# Designing a minibinder against a Listeria grayi UPF0310 protein

The target is UPF0310 protein HMPREF0556_10801 from Listeria grayi.

Target sequence: MMTKYWVGVASKNHVELGVDGGFSQLCHGKHAPLVRMKPGDFIFYYAPKVSLEGKESYQRIIALGKIVSEKPYQVSMGEDFHPYRKDVSFYHPEREVPLSELNQLAEWIEVRPRLRYGHFEISKSLFQAIGMLMFPSKKEK

Starting binder sequence: MISAEDLEEIMKRHGFNDFAIILAAQSGSRDEDGYLTFTREELREILEIFSDDEREIEEVVDEILRVQRENFENQ

The two are predicted to dock like this:
């Protein structure tokens, strides 16, 4: 089984709900993006804004998680909203990764247009590069 | 159990970067004092992300598990 690495896009407040609840919800609660992710896959969350309703920019990768469940499940979030979710084990980042730092990565520049799709796969090397920014090395030597 | 410091030392000696070390450290069971306990499978899953060398992976896993066992026996 080949591990895949993903970026999901959600407002900061929605990502925080997922981190607190141990779940991934993507693309306004769609089923299909969750099906593509398998247990053992990893996801970074990019937050373009603080909230969906507001205009305040954020533009950072703020979370990293590992997919731990196979089958999406549906929840009720009110009258007409029944989004799909998957269970995720989230890591505790040492820092958020601002877009200015991401833009220094050549492989990020290549995939950056896909942010508007809300969920997309990235290479293992880009995953490692972003991870090293989120968990920077302590001073060596 | 194994300390986070010993885990880091072992992994650095075998050439793993800090991201690998943090993913490994956060994947194990952690007690109130921050000491870690791992299964072989948990360690392999993380190390396989950062290495294709199965012998190296098994050497690192064996060393971590040995320290973990020795610390339990010496408590």
């Amino acid at each position: 089984m080949m591990t895949k690495y993903w970026v999901g896009v959600a407002s900061k407040n929605h990502v925080e709900l997922g981190v607190d609840g141990g779940f991934s919800q993507l693309c306004h609660g769609k089923h299909a993006p969750l099906v593509r992710m398998k247990p053992g896959d990893f996801i970074f969350y990019y937050a373009p804004k603080v909230s969906l309703e507001g205009k305040e920019s954020y533009q950072r990768i703020i979370a990293l998680g590992k997919i731990v469940s196979e089958k999406p499940y549906q929840v009720s979030m009110g009258e007409d909203f029944h989004p799909y979710r998957k269970d995720v084990s989230f890591y505790h980042p040492e820092r958020e990764v601002p877009l200015s730092e991401l833009n220094q990565l050549a492989e990020w520049i290549e995939v950056r247009p896909r942010l508007r799709y809300g969920h997309f796969e990235i290479s293992k090397s880009l995953f490692q590069a972003i991870g090293m920014l989120m968990f920077p090395s302590k001073k060596e030597k | 159990m194994i300390s986070a410091e010993d885990l880091e030392e072992i992994m650095k000696r075998h050439g793993f970067n800090d991201f690998a070390i943090i993913l490994a450290a956060q994947s194990g069971s952690r007690d109130e004092d921050g000491y870690l306990t791992f299964t072989r499978e948990e360690l392999r899953e993380i190390l396989e992300i950062f290495s294709d060398d199965e012998r190296e992976i098994e050497e690192v896993v064996d060393e971590i598990l040995r320290v973990q066992r020795e610390n339990f026996e010496n408590q």

Every structure and binding outcome here is a computed prediction, not a measurement.

## 1. I22->V, L23->I, F50->L

Under I22->V, L23->I and F50->L, predicted binding is impaired relative to the starting design, which remains the incumbent, the best design so far. Binder V22 still rests on target F135. However, binder L23 lies against target F42 and Y91, while I23 keeps only Y91, and binder L50 merely grazes target Q128, where F50 sits firmly. Thinner packing at these two positions plausibly explains the loss.

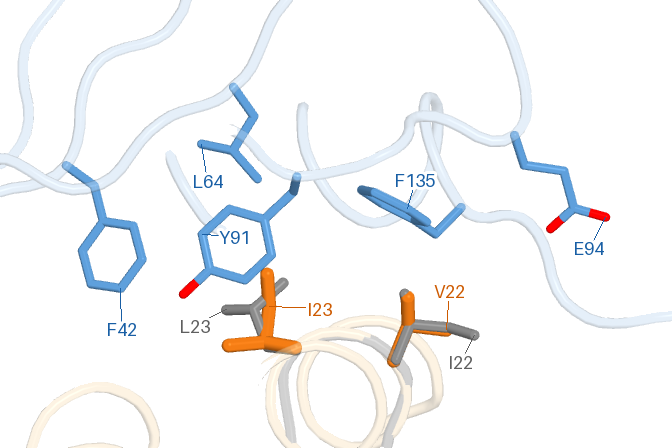
Binder L23->I and I22->V near target F42, Y91 and F135, with old side chains gray, new ones orange and target residues blue. Here and below, any dashes link polar atoms that lie close in one sampled model; a bond that most other predictions lack is treated as absent in the text.

## 2. F19->R, I22->D, E48->R

For F19->R, I22->D and E48->R, the predicted verdict is a large loss. In the incumbent, binder F19 nestles among target L64, F127, Q128, G131, M132 and F135, and binder I22 also meets F135. The variant cannot be placed reliably on the target. A likely reason is the cost of stripping water from two charged side chains to bury them against a mostly nonpolar patch.

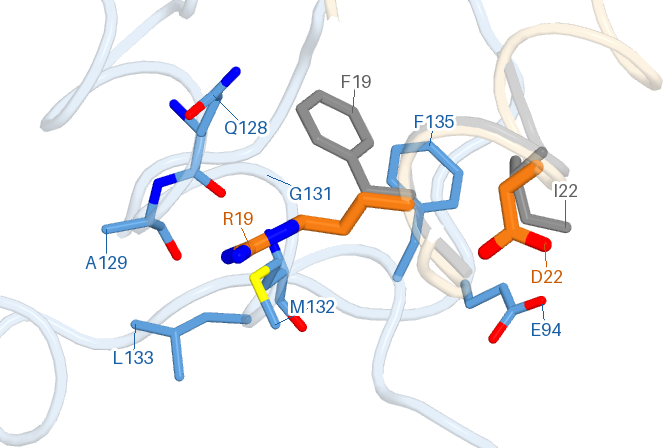
Binder F19->R and I22->D, overlaid on the incumbent's pose, near target G131, M132 and F135.

## 3. F19->Y, L23->E, F50->L

The F19->Y, L23->E, F50->L variant is dropped, as it is predicted to bind far worse. No trustworthy binding arrangement emerges, so we reason from the old contacts. Binder Y19 brings a hydroxyl to the nonpolar patch, and E23 puts a charge where leucine meets the rings of target F42 and Y91. Either could be costly.

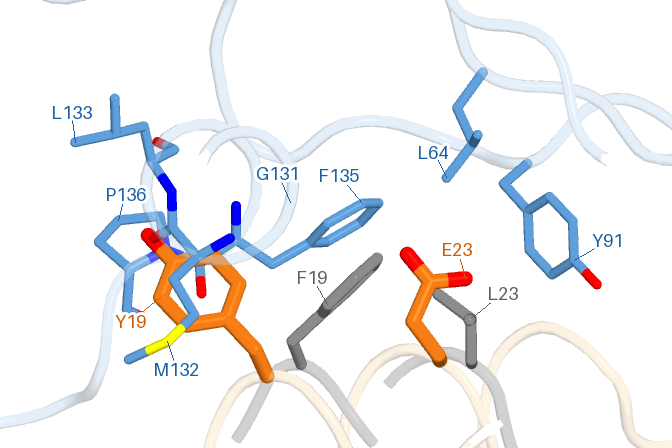
Binder F19->Y and L23->E, overlaid on the incumbent's pose, near target L64, Y91 and F135.

## 4. S27->R, D52->Q

S27->R with D52->Q in the binder is expected to lower affinity for the target. Both positions are peripheral: binder S27, on helix 2, only brushes target Y91, and binder D52, in a loop, only brushes target K124. Yet the variant's placement becomes uncertain, and these slight contacts do not explain why.

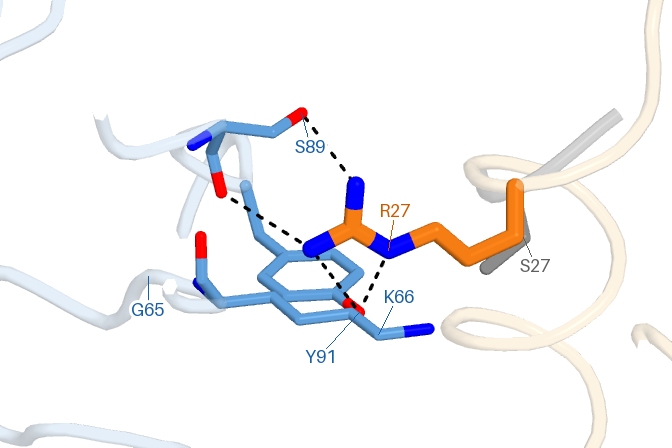
Binder S27->R near target K66, S89 and Y91.

## 5. N17->V, D18->N, F19->Q

Under N17->V, D18->N and F19->Q, modelled binding is impaired. These edits cluster at the start of helix 2, where binder D18 hydrogen-bonds to target S137 and the backbone of target K138. The variant has no dependable pose. Trading the binder's F19 ring for a polar amide is a natural suspect, although the neighboring edits may contribute.

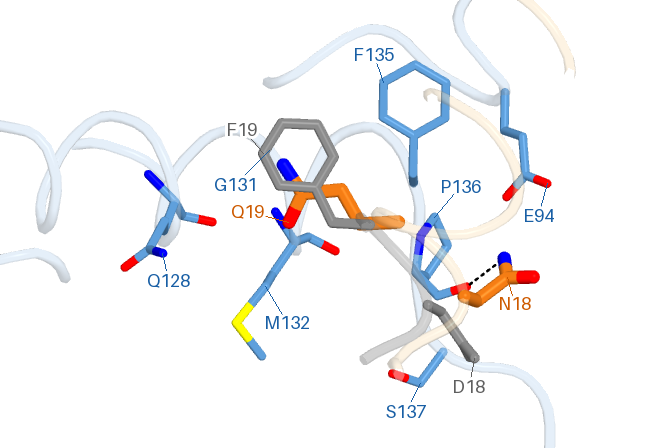
Binder F19->Q and D18->N near target M132, F135 and S137.

## 6. F19->Y, I46->W

For F19->Y with I46->W, the computed verdict is a large loss. Binder I46, on helix 3, hardly reaches target Y91 in the incumbent, and the variant finds no convincing seat on the target. A bulky tryptophan could disturb the binder's own helix packing, or the hydroxyl at position 19 could be at fault; this pair cannot separate the two.

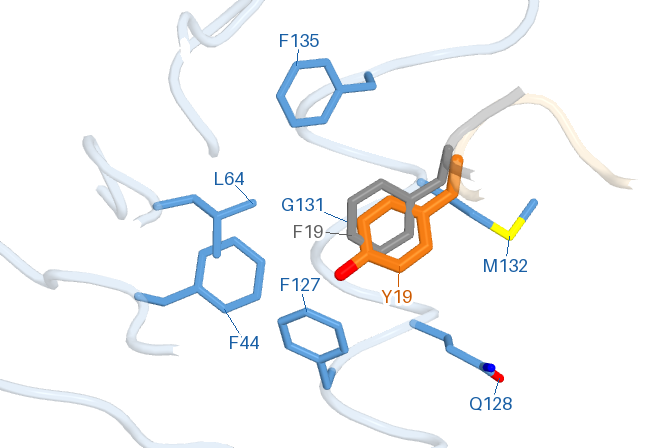
Binder F19->Y, overlaid on the incumbent's pose, near target L64, F127 and F135.

## 7. F19->N, I22->K, I49->W

The F19->N, I22->K, I49->W variant is dropped, with far weaker predicted binding. In the incumbent, binder I49 leans on target F42 while its backbone hydrogen-bonds to target K124 and Q128. The variant enlarges this residue and makes two nonpolar contacts on helix 2 polar. Its position is unresolved, perhaps because both contacting helices are disturbed at once.

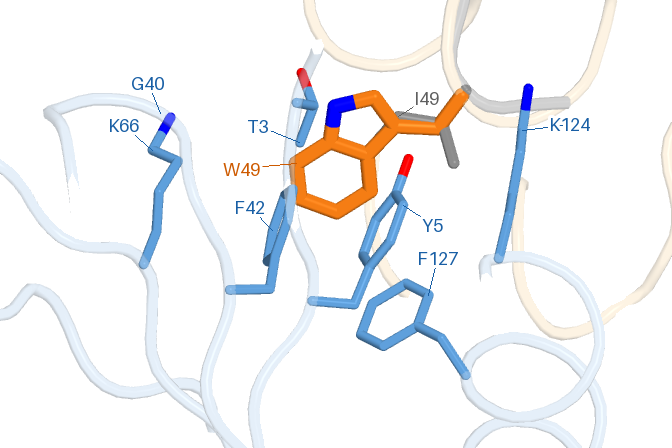
Binder I49->W, overlaid on the incumbent's pose, near target Y5, F42, K124 and F127.

## 8. F19->Y, S27->D, D52->Y

F19->Y, S27->D and D52->Y in the binder are expected to lower affinity sharply. No reliable complex is predicted. Of the three original residues, only F19 makes extensive contact, which casts suspicion on its replacement. Still, variant 4 loses ground through edits at positions 27 and 52 alone, so those cannot be dismissed.

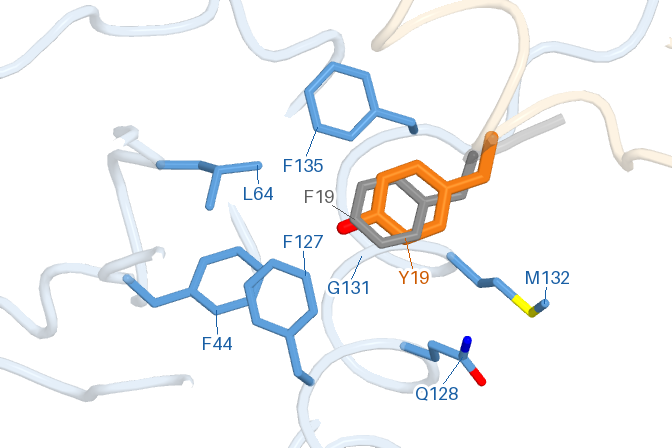
Binder F19->Y near target F44, L64, F127 and F135.

## 9. E8->Q, I46->M

Under E8->Q and I46->M, predicted binding is roughly preserved. Binder E8, on helix 1, skims target K138, just as binder I46 skims target Y91, and neither replacement holds a lasting contact. These marginal contacts seem to contribute little. With no gain, the starting design remains the incumbent.

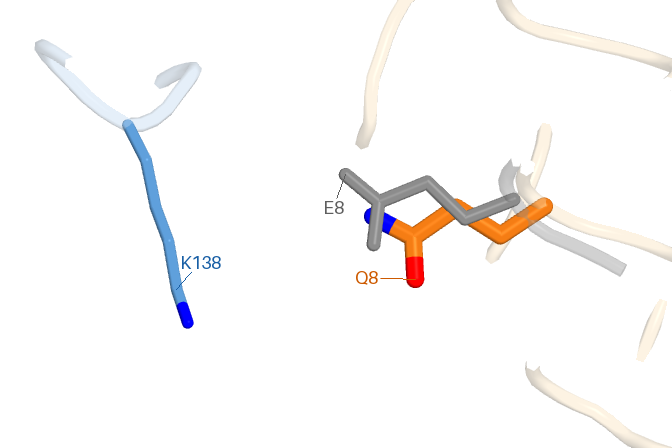
Binder E8->Q near target K138.

## 10. D18->S, F19->Y, E48->F

For D18->S, F19->Y and E48->F, the predicted verdict is a loss. Binder Y19 keeps target Q128, G131, M132 and F135 but loses L64 and F127, suggesting that the hydroxyl suits that nonpolar corner poorly. Binder S18 still touches target S137 but lacks the aspartate's hydrogen bonds. Binder F48 gains a backbone hydrogen bond to target K124, and binder L23 now reaches target F135, apparently without making up the difference.

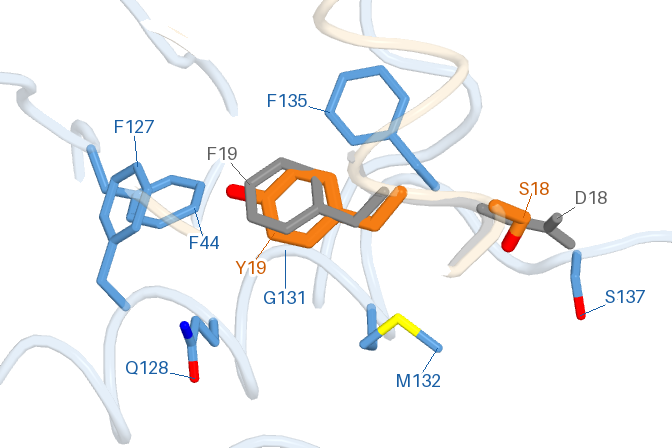
Binder F19->Y and D18->S near target F127, M132, F135 and S137.

## 11. I22->V, Q26->K

The I22->V, Q26->K variant is a keeper, predicted to bind far better, and both edits pass into the new incumbent. Binder V22 retains target F135. Binder K26 stays against target Y91 but gives up the glutamine's packing and hydrogen bond with target H92. Elsewhere, binder L23 gains target F127, while binder I49 loses its backbone hydrogen bond to target K124.

Lysine's long aliphatic stem suits an aromatic neighbor, and a smaller valine may let helix 2 settle differently. Neither edit is isolated, though, and the contacts only partly explain so large a gain. I22->V also appears in variant 1, a reminder that a losing combination does not condemn each member.

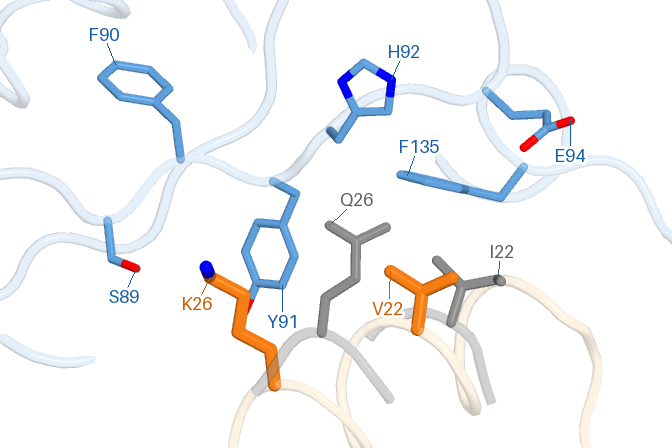
Binder Q26->K and I22->V near target Y91, H92 and F135.

## 12. K12->M, K26->Q

K12->M with K26->Q in the binder is expected to lower affinity greatly. On helix 1, binder K12 forms a salt bridge with target E140 that methionine cannot replace. Binder Q26 still lies on target Y91, and binder I49 recovers its backbone hydrogen bond to target K124. The result fits a preference for lysine at position 26, but the broken salt bridge could equally account for it.

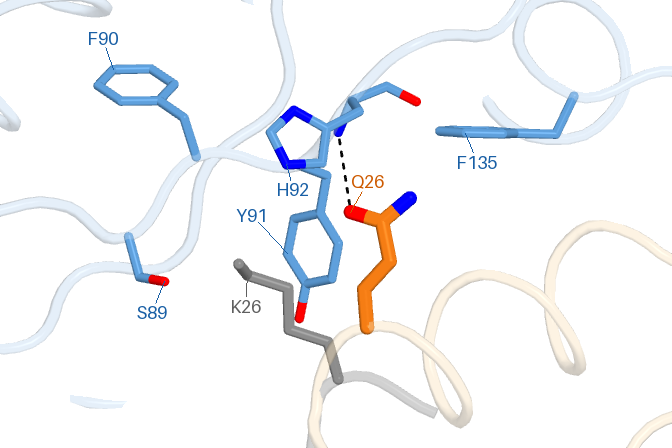
Binder K26->Q near target S89, F90, Y91 and H92.

## 13. E8->Y, L23->Y

Under E8->Y and L23->Y, modelled binding is severely impaired. Binder E8 sits near the like charge of target E140, so replacing it might relieve repulsion. Binder L23, however, fits between target F42, Y91 and F127, where a tyrosine may be too large. With the variant's pose in doubt, that remains an inference.

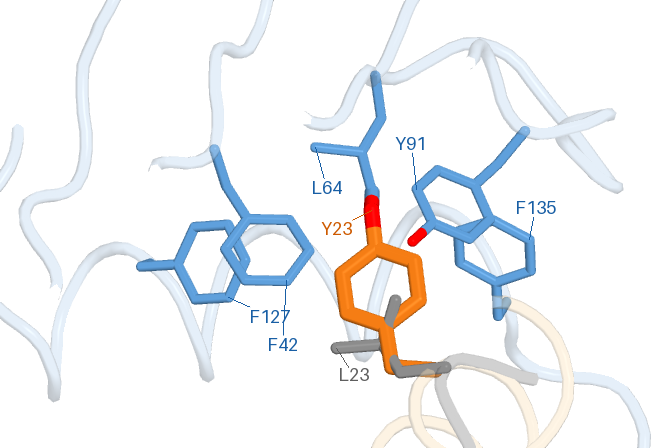
Binder L23->Y near target F42, Y91 and F127.

## 14. F19->L, K26->D, I46->V

For F19->L, K26->D and I46->V, the computed verdict is a large loss. Binder L19 keeps target G131 and F135 but loses L64, F127 and Q128. Meanwhile, binder D26 adds a salt bridge to target K66 and a hydrogen bond to target Y91, and binder D18 and E48 pick up contacts with target F135 and K124, respectively. These additions appear unable to offset a poorly filled hydrophobic patch.

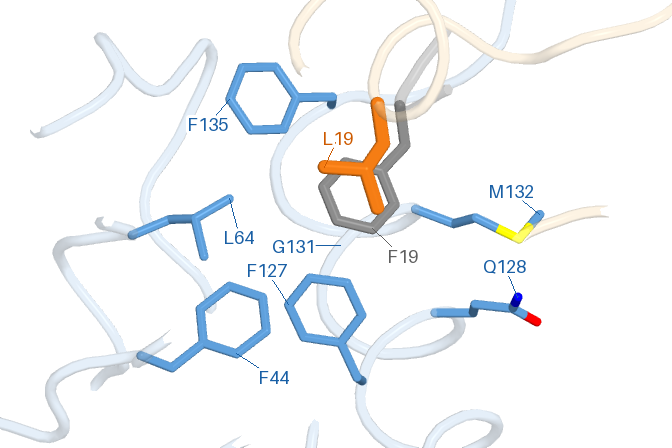
Binder F19->L near target L64, F127, G131 and F135.

## 15. V22->M, I49->F, F50->S

The V22->M, I49->F, F50->S variant is dropped, since it is predicted to bind far worse. In the incumbent's helix 3, I49 presses against target F42 and F127, and F50 covers target Q128. The variant has no well-defined docking position. Extra bulk at binder positions 22 and 49 may crowd the interface, while serine removes the broad surface at position 50.

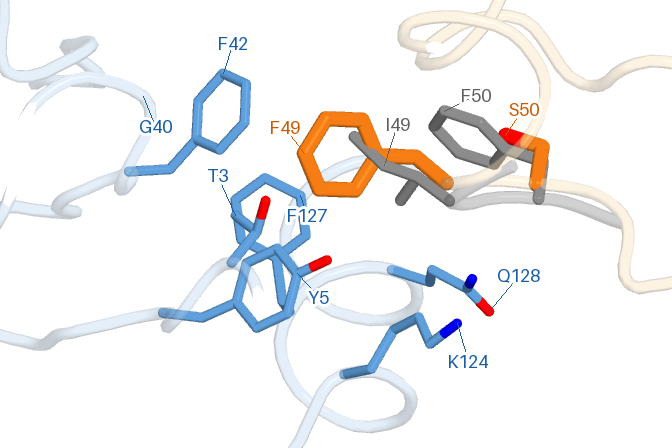
Binder I49->F and F50->S, overlaid on the incumbent's pose, near target F42, F127 and Q128.

## 16. K12->L, L23->N

K12->L with L23->N in the binder is expected to lower affinity steeply. The first edit removes the charge that pairs with target E140, and the second offers an amide to target F42, Y91 and F127. No credible pose results. Asparagine is close to leucine in size, so any harm at binder position 23 more likely comes from polarity than from bulk.

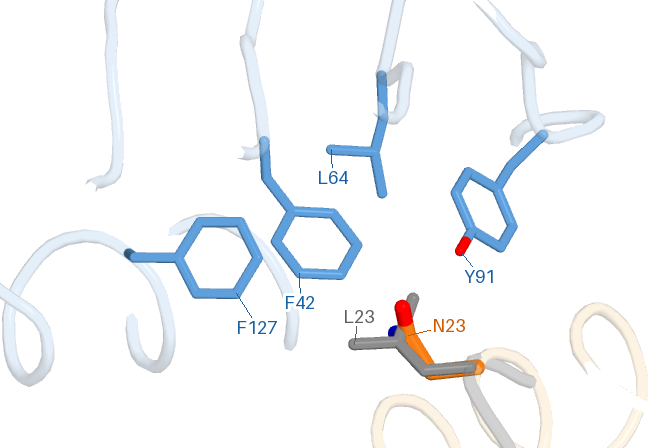
Binder L23->N, overlaid on the incumbent's pose, near target F42, L64, Y91 and F127.

## 17. N17->P, D18->H, E42->Q

Under N17->P, D18->H and E42->Q, predicted binding is improved, and all three edits join the incumbent. Binder P17 sits against target M132, which the asparagine only grazes. Binder H18 exchanges the aspartate's contacts with target S137 and K138 for a hydrogen bond to target E94 and packing against E94, F135 and P136. Binder position 42 has no persistent contact before or after.

The two new rings plausibly extend the packed surface beside binder F19, and proline may also stiffen the loop entering helix 2, but the credit belongs to the set.

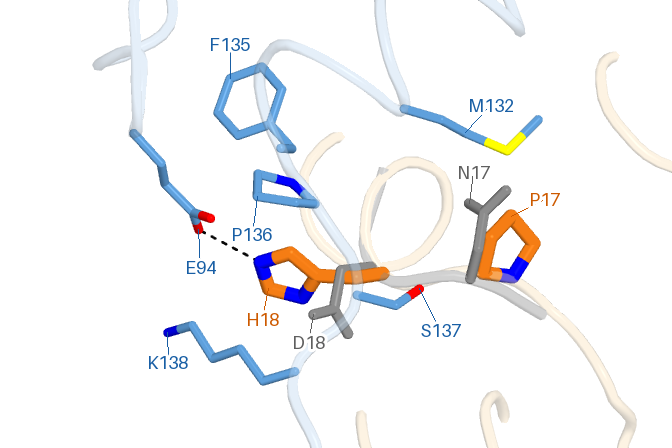
Binder D18->H and N17->P near target E94, M132, F135 and P136.

## 18. F19->Y, K26->V, F50->L

For F19->Y, K26->V and F50->L, the predicted verdict is a large loss. In this incumbent, binder K26 runs along target S89 and Y91 and hydrogen-bonds to the backbone of target F90. A valine side chain has neither that reach nor a donor group. Both contacting binder phenylalanines also change, and the variant cannot be positioned with confidence, so the cause stays open.

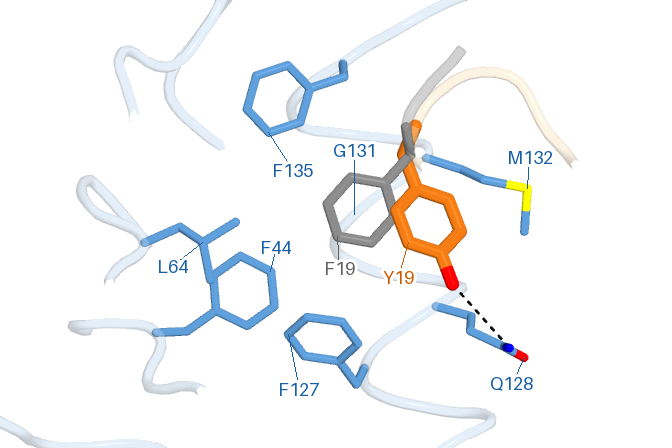
Binder F19->Y near target L64, F127, M132 and F135.

## 19. F19->W, E48->A, D52->E

The F19->W, E48->A, D52->E variant is dropped, with much weaker binding predicted. Binder W19 keeps most of the phenylalanine's partners and hydrogen-bonds to the backbone of target Q128, but misses target L64. Binder A48 adds a backbone hydrogen bond to target K124, and binder E52 makes no stable contact. Farther along helix 2, binder L23 loses target F127 and binder K26 loses target S89, suggesting that the larger ring shifts the helix.

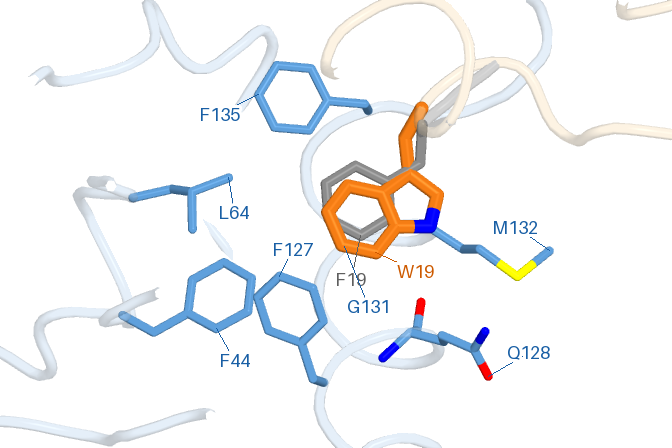
Binder F19->W near target L64, F127, Q128 and F135.

## The best design and what the target favors

The best design overall is variant 17, which carries N17->P, D18->H, I22->V, Q26->K and E42->Q. It is predicted to bind far better than the start, with a confidently modelled interface.

Final binder sequence: MISAEDLEEIMKRHGFPHFAIVLAAKSGSRDEDGYLTFTREQLREILEIFSDDEREIEEVVDEILRVQRENFENQ

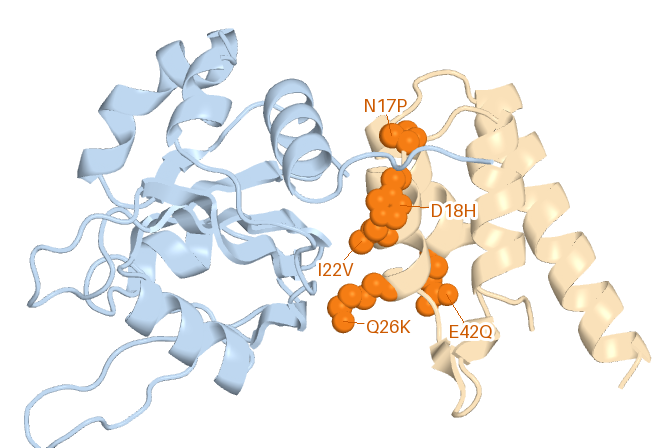
The final complex, with the target pale blue, the binder pale orange and side chains that differ from the start as orange spheres.

The predictions favor a closely fitted hydrophobic center. Binder F19 fills the patch formed by target L64, F127, Q128, G131, M132 and F135. Medium aliphatic side chains at binder L23 and I49 meet target F42 and F127, a small branched binder V22 touches target F135, and the ring of binder F50 covers target Q128.

Around that center, they favor binder P17 against target M132, binder H18 hydrogen-bonded to target E94, and a long binder K26 reaching along target Y91 to the F90 backbone. Binder K12, which can pair with target E140, also seems worth keeping.

Because every variant combines edits, these single-position preferences are inferences. The predictions most consistently disfavor replacing binder F19, even with tyrosine, leucine or tryptophan, each of which loses target L64 where a pose is available. They also argue against polar, larger or differently branched residues at binder position 23, charge at 22, aromatic bulk at 49 and smaller side chains at 50, and against gaining polar contacts at the expense of central packing.